User: The target is a DUF5069 domain-containing protein from Opitutaceae, and the binder is a 67-residue minibinder.

Target: MPAIPGLRSPHATVDRLVYVGRMFDKIRLHARGELPADYQAALGKGLDARACTFLRIDYAALRARVLDGGTDTDVLAWAFATGGDRSDNDCMIWSRFLQKLAWRDDRSAFLRARVAEQGLEGRGIETFFDLIEIDEGRPIGGPDA

Starting design: MTELERLVLAVYPDYSAEEARRFVRNFPIEEDPEARELLRRAAEAKASGSSDYPSIVKRLWRVILGS

In silico complex, binder last:
């Protein structure tokens, strides 16, 4: 069970994109006073910033749009209209790239050091998404693993 | 070696100087006052053996990943 009710796995999709549903959840949880302080400090940074760069939108504008209401699909349609549409192939490439961050790349040493620090060697953690899943009590490897 | 790179090595002493440099470049630490302060606090807590280290380093990782 997730540690924070209403916060989706980074693997969860909206249309063709991983992560963005989780980013929307964090905005909504924060507006309701339900997002823990360490998550609040992370808003708009790192993976959030990377998603906004892919969508070619400003995080503050996205936050305003999410809080204006509608479904995740409504928000994402707005994002594509604002920042320009993306092909199915671009969305797939970006999603698979995000899911594999720190797997056999120039970030792998950082992940291994963090895993060792937490005493989590042998748990099969190979990506930053795996680290998020473990931290939040979900199985690693995404929803279909 | 920059101050941020020194702090990374203080937290992760098994890193090479090049790995510390890449850590600072791969995560947006220099431009983020919260990330810089958390890194400084993590280094200080590790050096002193503080029981606060696990919570400080967890928050650091949340901030630099934006997770």
């Amino acid at each position: 069970m997730p540690a924070i009710p209403g916060l989706r796995s980074p693997h969860a999709t909206v249309d063709r994109l991983v992560y963005v549903g989780r980013m929307f959840d964090k905005i909504r949880l924060h507006a309701r006073g339900e997002l823990p302080a360490d998550y609040q400090a992370a808003l708009g940074k790192g993976l959030d910033a990377r998603a906004c760069t892919f969508l070619r939108i400003d995080y503050a504008a996205l936050r305003a749009r999410v809080l204006d209401g509608g479904t995740d699909t409504d928000v994402l349609a707005w994002a594509f209209a604002t920042g320009g549409d993306r092909s199915d192939n671009d969305c797939m490439i970006w999603s698979r790239f995000l899911q594999k961050l720190a797997w056999r790349d120039d970030r792998s040493a950082f992940l291994r050091a963090r895993v060792a620090e937490q005493g989590l060697e042998g748990r099969g953690i190979e990506t930053f998404f795996d680290l998020i899943e473990i931290d939040e009590g979900r199985p690693i490897g995404g929803p279909d693993a | 070696m920059t101050e941020l790179e020194r702090l990374v090595l203080a937290v992760y002493p098994d890193y090479s100087a090049e790995e510390a440099r890449r850590f600072v470049r791969n995560f947006p630490i220099e431009e983020d006052p919260e990330a810089r302060e958390l890194l400084r606090r993590a280094a200080e807590a590790k050096a002193s053996g503080s029981s606060d280290y696990p919570s400080i380093v967890k928050r650091l990782w949340r901030v630099i990943l934006g997770s």

How does the binder sit?

Advisor: Every structure and outcome here comes from a prediction model, with nothing measured in a lab.

The binder leans mainly on its second and fourth helices. Its Tyr15, Phe23, Phe27 and Trp61 gather around target Phe110, while its Phe27, Trp61 and Leu65 meet target Phe128. Binder Tyr12 and Tyr53 hydrogen-bond to target Glu117. Salt bridges join binder Asp32 to target Lys45, and binder Arg62 to target Asp38 and Asp135.

User: What is the verdict on leucine in place of binder Asn26, with alanine in place of Arg36? Asn26 hydrogen-bonds to target Arg107 and touches target Phe110; Arg36 has no lasting contact.

Advisor: Favourable; predicted binding goes up, and this mutant becomes the incumbent, the design that further changes build on. Leu26 rests against target Asp106 and Arg107. Covering their carbon portions may help, but neither change can be credited alone.

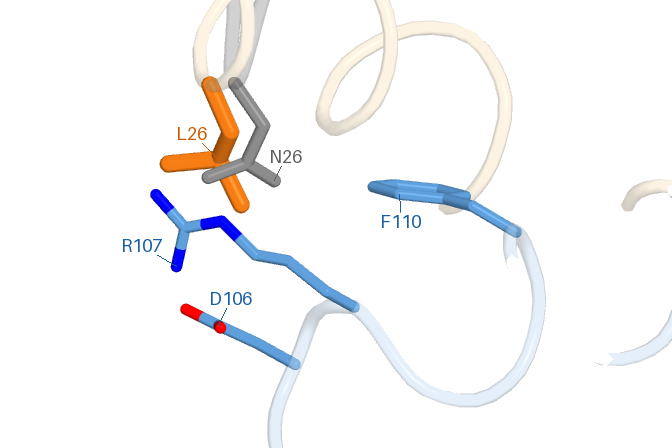
Leucine in place of Asn26, with the old side chain gray, the new one orange, and target Asp106, Arg107 and Phe110 blue. In every panel, a dashed line is a polar contact in that particular model; the text follows the consensus of the predictions, so the two can differ.

User: Which way does affinity move with glutamine in place of Trp61, which lies against target Phe110, Arg114 and Phe128?

Advisor: Sharply downward in the prediction, so the incumbent stays. The model cannot place this mutant reliably, leaving its contacts unknown. A smaller, polar side chain probably cannot replace the broad ring between two target phenylalanines.

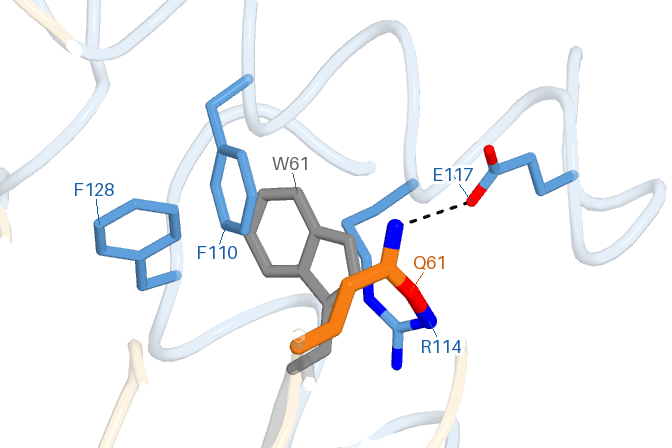
Glutamine in place of Trp61, with target Phe110, Arg114, Glu117 and Phe128.

User: What is the net effect of arginine in place of Lys58 and leucine in place of Gly66? Lys58 only grazes the target, while the Gly66 backbone hydrogen-bonds to target Tyr19 and Lys26.

Advisor: A large net loss in predicted binding. Arg58 remains peripheral. Leu66 meets target Leu47 and Ile132, losing glycine's bonds and taking over binder Leu65's backbone bond to that leucine. Binder Tyr53 and Val57 stop packing against target Glu117. Added bulk may shift the helix, though the changes are not separated.

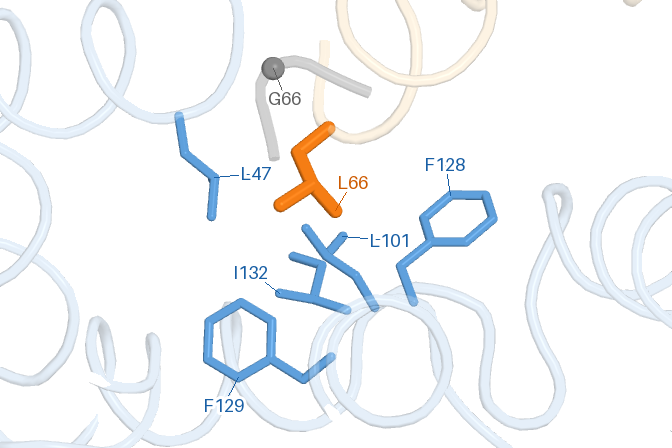
Leucine in place of Gly66 near target Leu47 and Ile132, with the old binder overlaid on the new pose.

User: How would you judge leucine in place of Trp61, beside target Phe110, Arg114 and Phe128?

Advisor: Very unfavourable; expected binding falls steeply. No trustworthy arrangement emerges, but the result suggests that hydrophobicity alone is insufficient without tryptophan's size and flat shape.

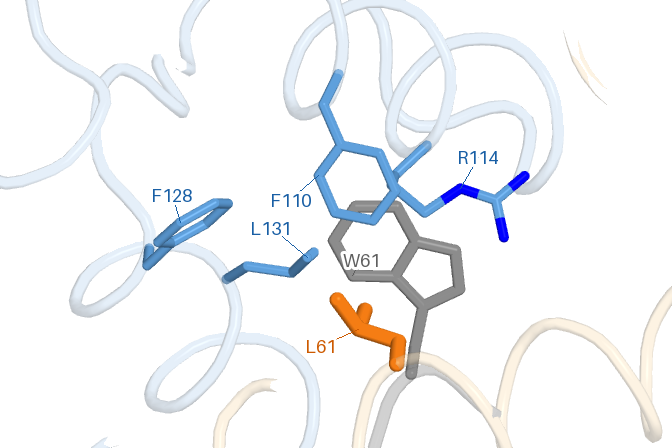
Leucine in place of Trp61, with target Phe110, Arg114, Phe128 and Leu131.

User: Where does affinity go with leucine in place of Glu19, which touches target Ala109?

Advisor: Upward, as modelled, and Leu19 joins the incumbent. It keeps that contact and reaches target Phe110, while binder Arg22 settles against target Asp106. Leucine probably suits this nonpolar patch better than a charged carboxylate does.

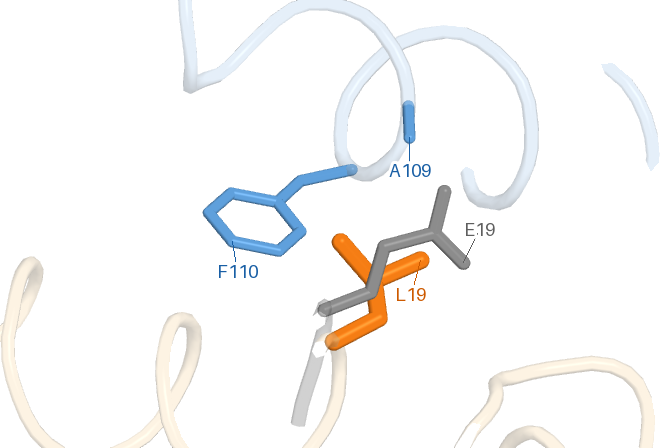
Leucine in place of Glu19, beside target Ala109 and Phe110.

User: What is the net result of tyrosine in place of Phe23 and arginine in place of Lys58? Phe23 touches target Phe110, and Lys58 now forms a salt bridge with target Asp135.

Advisor: A net loss in computed binding. Both new residues keep those partners, although binder Val57 leaves target Glu117. The contacts do not reveal which change is responsible.

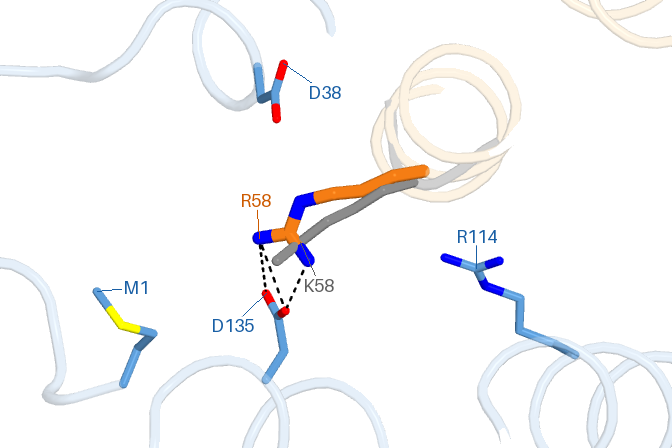
Arginine in place of Lys58, near target Asp38, Arg114 and Asp135.

User: What is your verdict on phenylalanine in place of Tyr53 and methionine in place of Ile64? Tyr53 hydrogen-bonds to target Glu117, and Ile64 just brushes target Gly46.

Advisor: Unfavourable; predicted binding goes down. Phe53 still touches target Glu117 but lacks the hydroxyl to bond with it, and Met64 stays marginal. The missing bond is a plausible cause, though the changes come together and other contacts shift too.

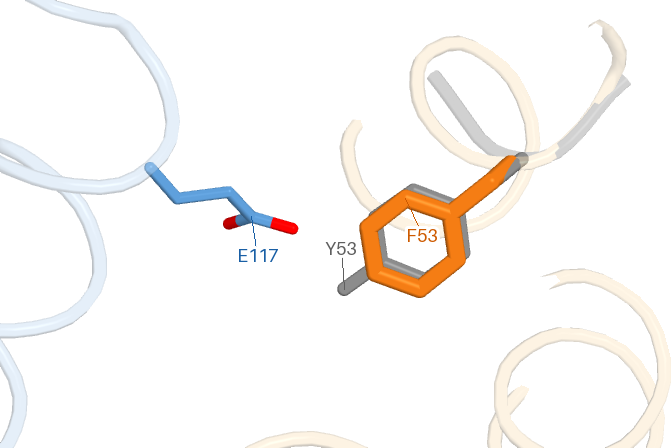
Phenylalanine in place of Tyr53, beside target Glu117.

User: Which direction does affinity take with phenylalanine in place of Leu26, which rests on target Asp106 and Arg107?

Advisor: Steeply downward, by prediction. The ring reaches target Arg50, Arg107, Phe110 and Phe128, but binder Arg22 loses target Asp106 and Phe110, and binder Arg59 stops resting on target Asp38. The ring seems to win its contacts at the expense of the wider fit.

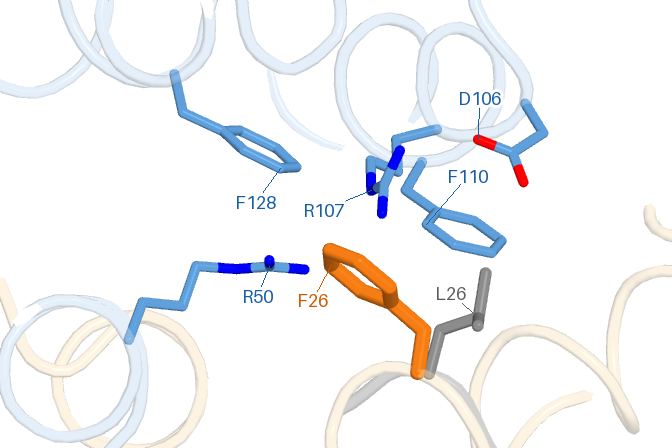
Phenylalanine in place of Leu26, among target Arg50, Asp106, Arg107, Phe110 and Phe128.

User: What is the overall effect of leucine in place of Trp61 with histidine in place of Ile64? Trp61 spans target Phe110, Arg114 and Phe128, and Ile64 skims target Gly46.

Advisor: A large net loss in modelled binding. Leu61 retains only target Arg114, His64 finds no stable partner, and binder Tyr12 lets go of target Glu117. This leucine is already damaging alone, so lost aromatic packing could suffice as an explanation.

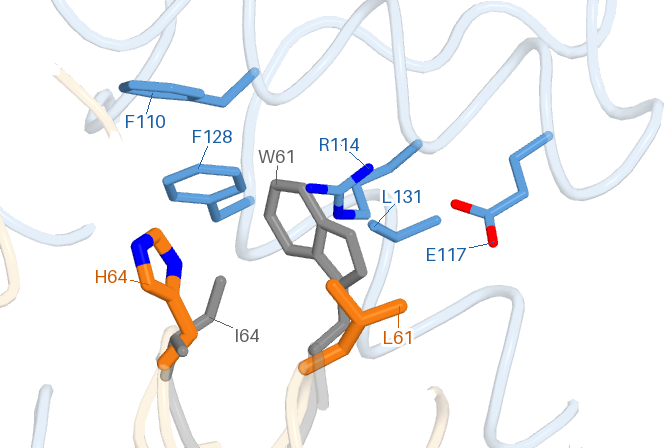
Leucine in place of Trp61 and histidine in place of Ile64, with target Phe110, Arg114, Glu117 and Phe128.

User: How do you rate tryptophan in place of Leu26 with glutamate in place of Ser67? Leu26 touches target Asp106 and Arg107; Ser67 touches target Ile132 and bonds through its backbone to target Arg22 and Lys26.

Advisor: Strongly unfavourable; predicted binding drops far. Trp26 reaches target Arg50, Arg107 and Phe128, and binder Arg22 loses its packing, as it does with Phe26. Glu67 keeps serine's contacts and pairs with target Arg114, but sits near negatively charged target Asp135. Crowding, repulsion or both may be responsible.

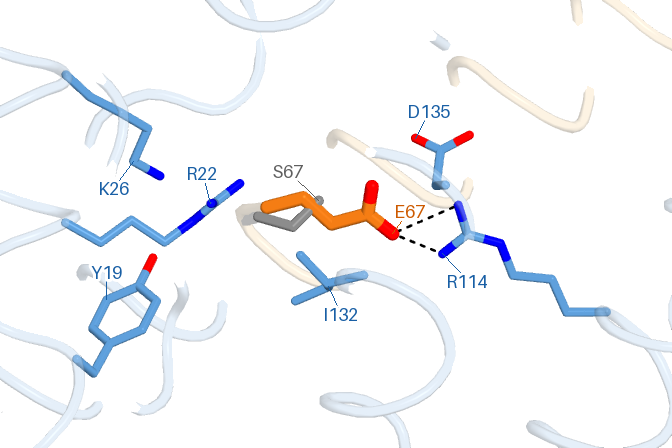
Glutamate in place of Ser67, near target Arg22, Lys26, Arg114, Ile132 and Asp135.

User: How does affinity move with phenylalanine in place of Tyr15, which sits against target Phe110 and Ala113?

Advisor: Upward in the model, so Phe15 enters the incumbent. It keeps both partners, and binder Leu26 now also touches target Phe110. The tyrosine hydroxyl has no hydrogen bond to the target, so removing it may make the ring easier to bury.

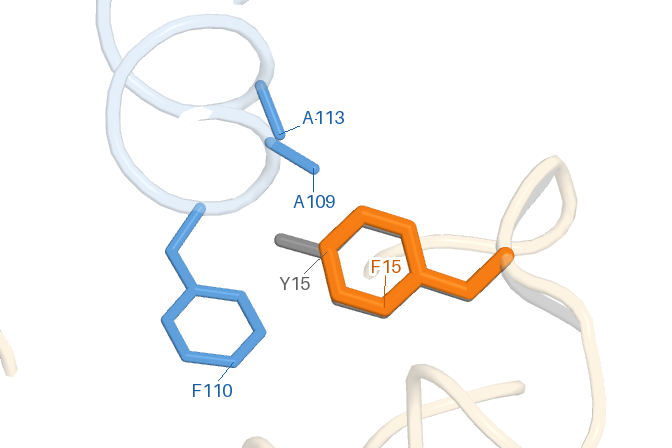
Phenylalanine in place of Tyr15, beside target Ala109, Phe110 and Ala113.

User: What is the net effect of histidine in place of binder Arg22 and glutamate in place of Arg62? The first arginine touches target Asp106 and Phe110, bonding to the aspartate's backbone. The second engages target Asp38, Tyr39 and Asp135.

Advisor: A net loss in expected binding. His22 hardly reaches target Phe110. Glu62 gives up arginine's hydrogen bond and salt bridge and puts negative charge beside target Asp38. Both shorter reach and repulsion could contribute.

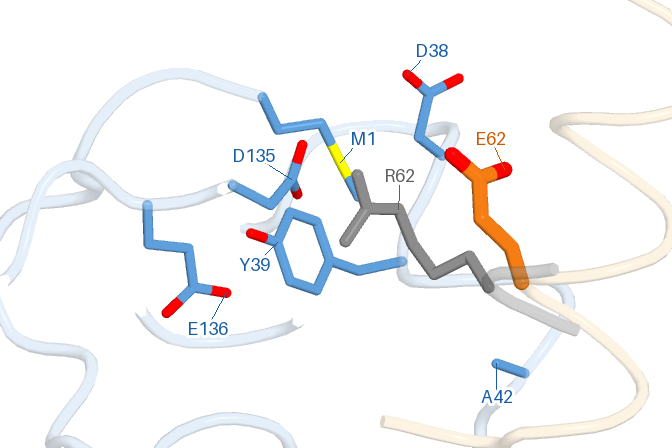
Glutamate in place of Arg62, near target Asp38, Tyr39 and Asp135.

User: What verdict goes to aspartate in place of Arg59 with tyrosine in place of Arg62? These arginines form salt bridges with target Asp38 and Asp135, respectively.

Advisor: Neutral; predicted binding is about flat, and the incumbent stays. Asp59 faces a like charge in target Asp38, but Tyr62 lies against target Asp38 and Tyr39 and hydrogen-bonds to target Asp135. Binder Lys58 switches its bridge from target Asp135 to Asp38. These adjustments may offset the losses.

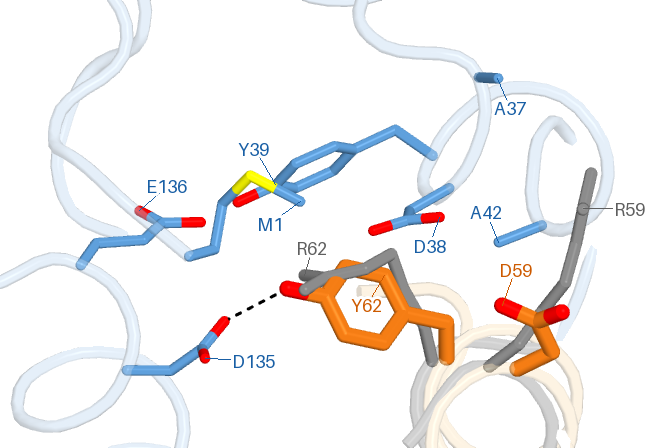
Tyrosine in place of Arg62 and aspartate in place of Arg59, near target Asp38, Tyr39 and Asp135.

User: Which way does affinity go with glutamine in place of Arg59 and phenylalanine in place of Leu65? Arg59 pairs with target Asp38; Leu65 touches target Phe128 and shares a backbone bond with target Leu47.

Advisor: Downward, as computed. Gln59 makes no persistent contact, while Phe65 keeps leucine's interactions and adds packing against target Leu47 and Ile132. The lost salt bridge or an oversized ring might outweigh those additions.

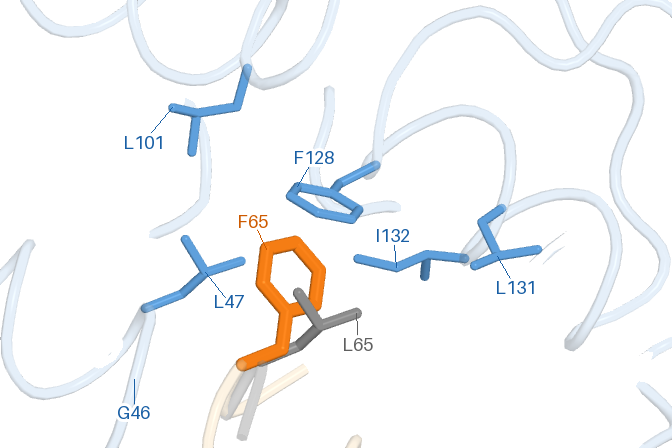
Phenylalanine in place of Leu65, among target Leu47, Phe128 and Ile132.

User: What is the net result of isoleucine in place of Val63, which touches target Ala41 and Lys45?

Advisor: Essentially no net effect on predicted binding, so valine stays. Ile63 meets the same residues, suggesting that its extra carbon finds little more to cover.

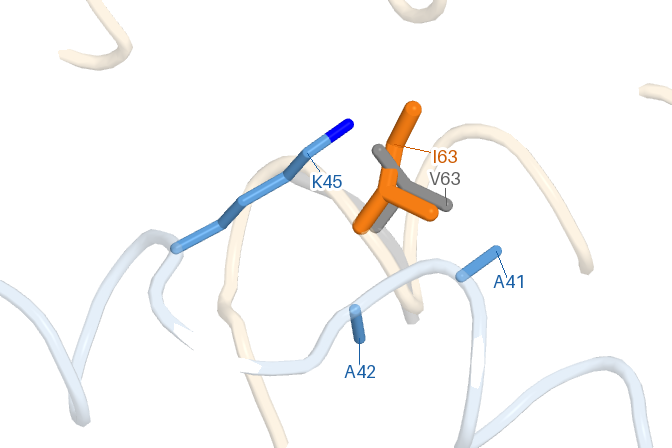
Isoleucine in place of Val63, beside target Ala41, Ala42 and Lys45.

User: How would you judge lysine in place of Phe23 with tyrosine in place of Lys58? Phe23 rests on target Phe110, and Lys58 bridges to target Asp135.

Advisor: Unfavourable; modelled binding declines. Lys23 still touches target Phe110, while Tyr58 meets target Asp38 and hydrogen-bonds to target Asp135. Binder Tyr12 and Tyr53 lose packing against target Glu117. A charge in the aromatic cluster may be costly, but so may the lost salt bridge.

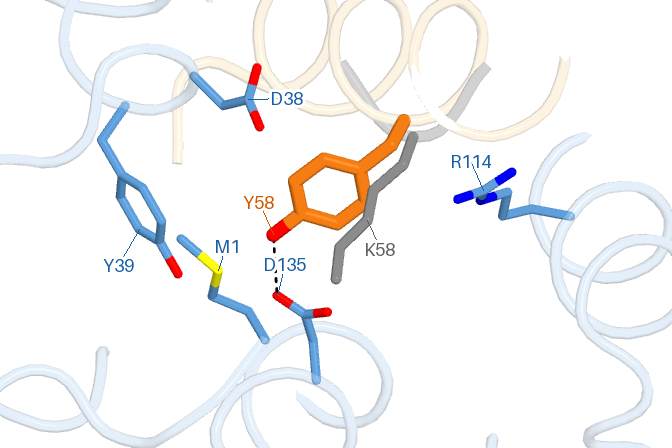
Tyrosine in place of Lys58, near target Asp38, Arg114 and Asp135.

User: Where does affinity move with methionine in place of Leu26, which now touches target Asp106, Arg107 and Phe110?

Advisor: Nowhere much; predicted affinity stays put, and leucine remains. Met26 covers the same residues, though without leucine's backbone bond to target Arg107. A flexible chain apparently fits where the aromatic rings fit poorly.

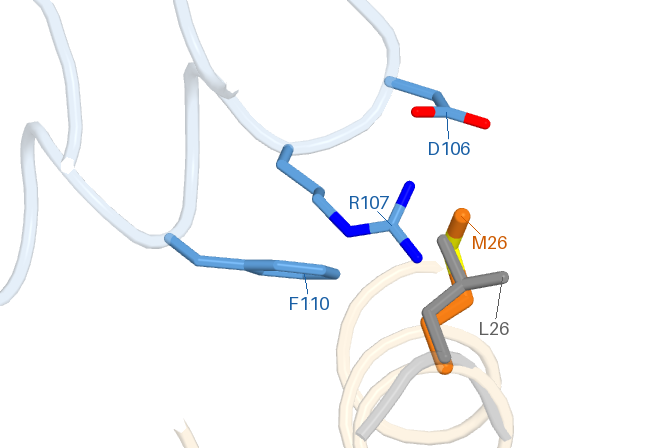
Methionine in place of Leu26, beside target Asp106, Arg107 and Phe110.

User: Which design comes out best overall?

Advisor: The incumbent, with this sequence: MTELERLVLAVYPDFSAELARRFVRLFPIEEDPEAAELLRRAAEAKASGSSDYPSIVKRLWRVILGS

It carries phenylalanine in place of Tyr15, leucine in place of both Glu19 and Asn26, and alanine in place of Arg36. Its predicted binding is far better than the starting design's, and its interface is modelled with confidence.

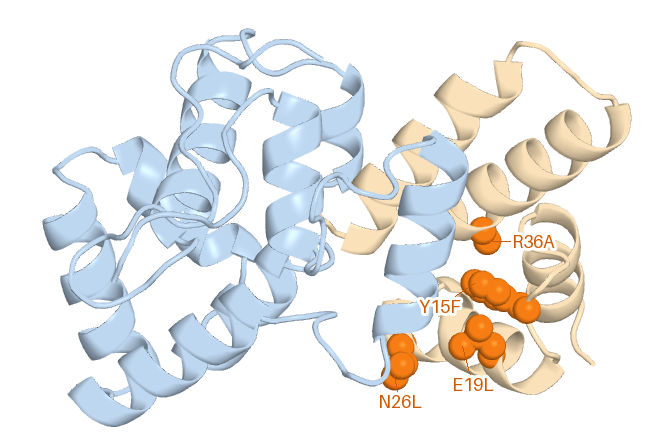
The whole final complex, with the target pale blue, the binder pale orange, and side chains that differ from the start as orange spheres.

User: What does this target want from a binder?

Advisor: The predictions favour a close nonpolar fit around target Phe110 and Phe128. On the binder, that means tryptophan at 61, phenylalanine at 15, leucine at 19, and leucine or methionine at 26. Binder Phe23, Phe27 and Leu65 complete the patch, though none is tested alone.

Around that core, they favour polar groups that have partners: binder Tyr12 and Tyr53 for target Glu117, and binder Arg22 for target Asp106. Positive side chains at binder positions 58, 59 and 62 suit target Asp38 and Asp135, although aspartate at 59 together with tyrosine at 62 is tolerated. Binder position 63 accepts valine or isoleucine.

The predictions argue most clearly against shrinking binder Trp61 or putting an aromatic ring at 26. Paired changes also suggest avoiding bulk at 66, charge at 23, and glutamate at 62 or 67.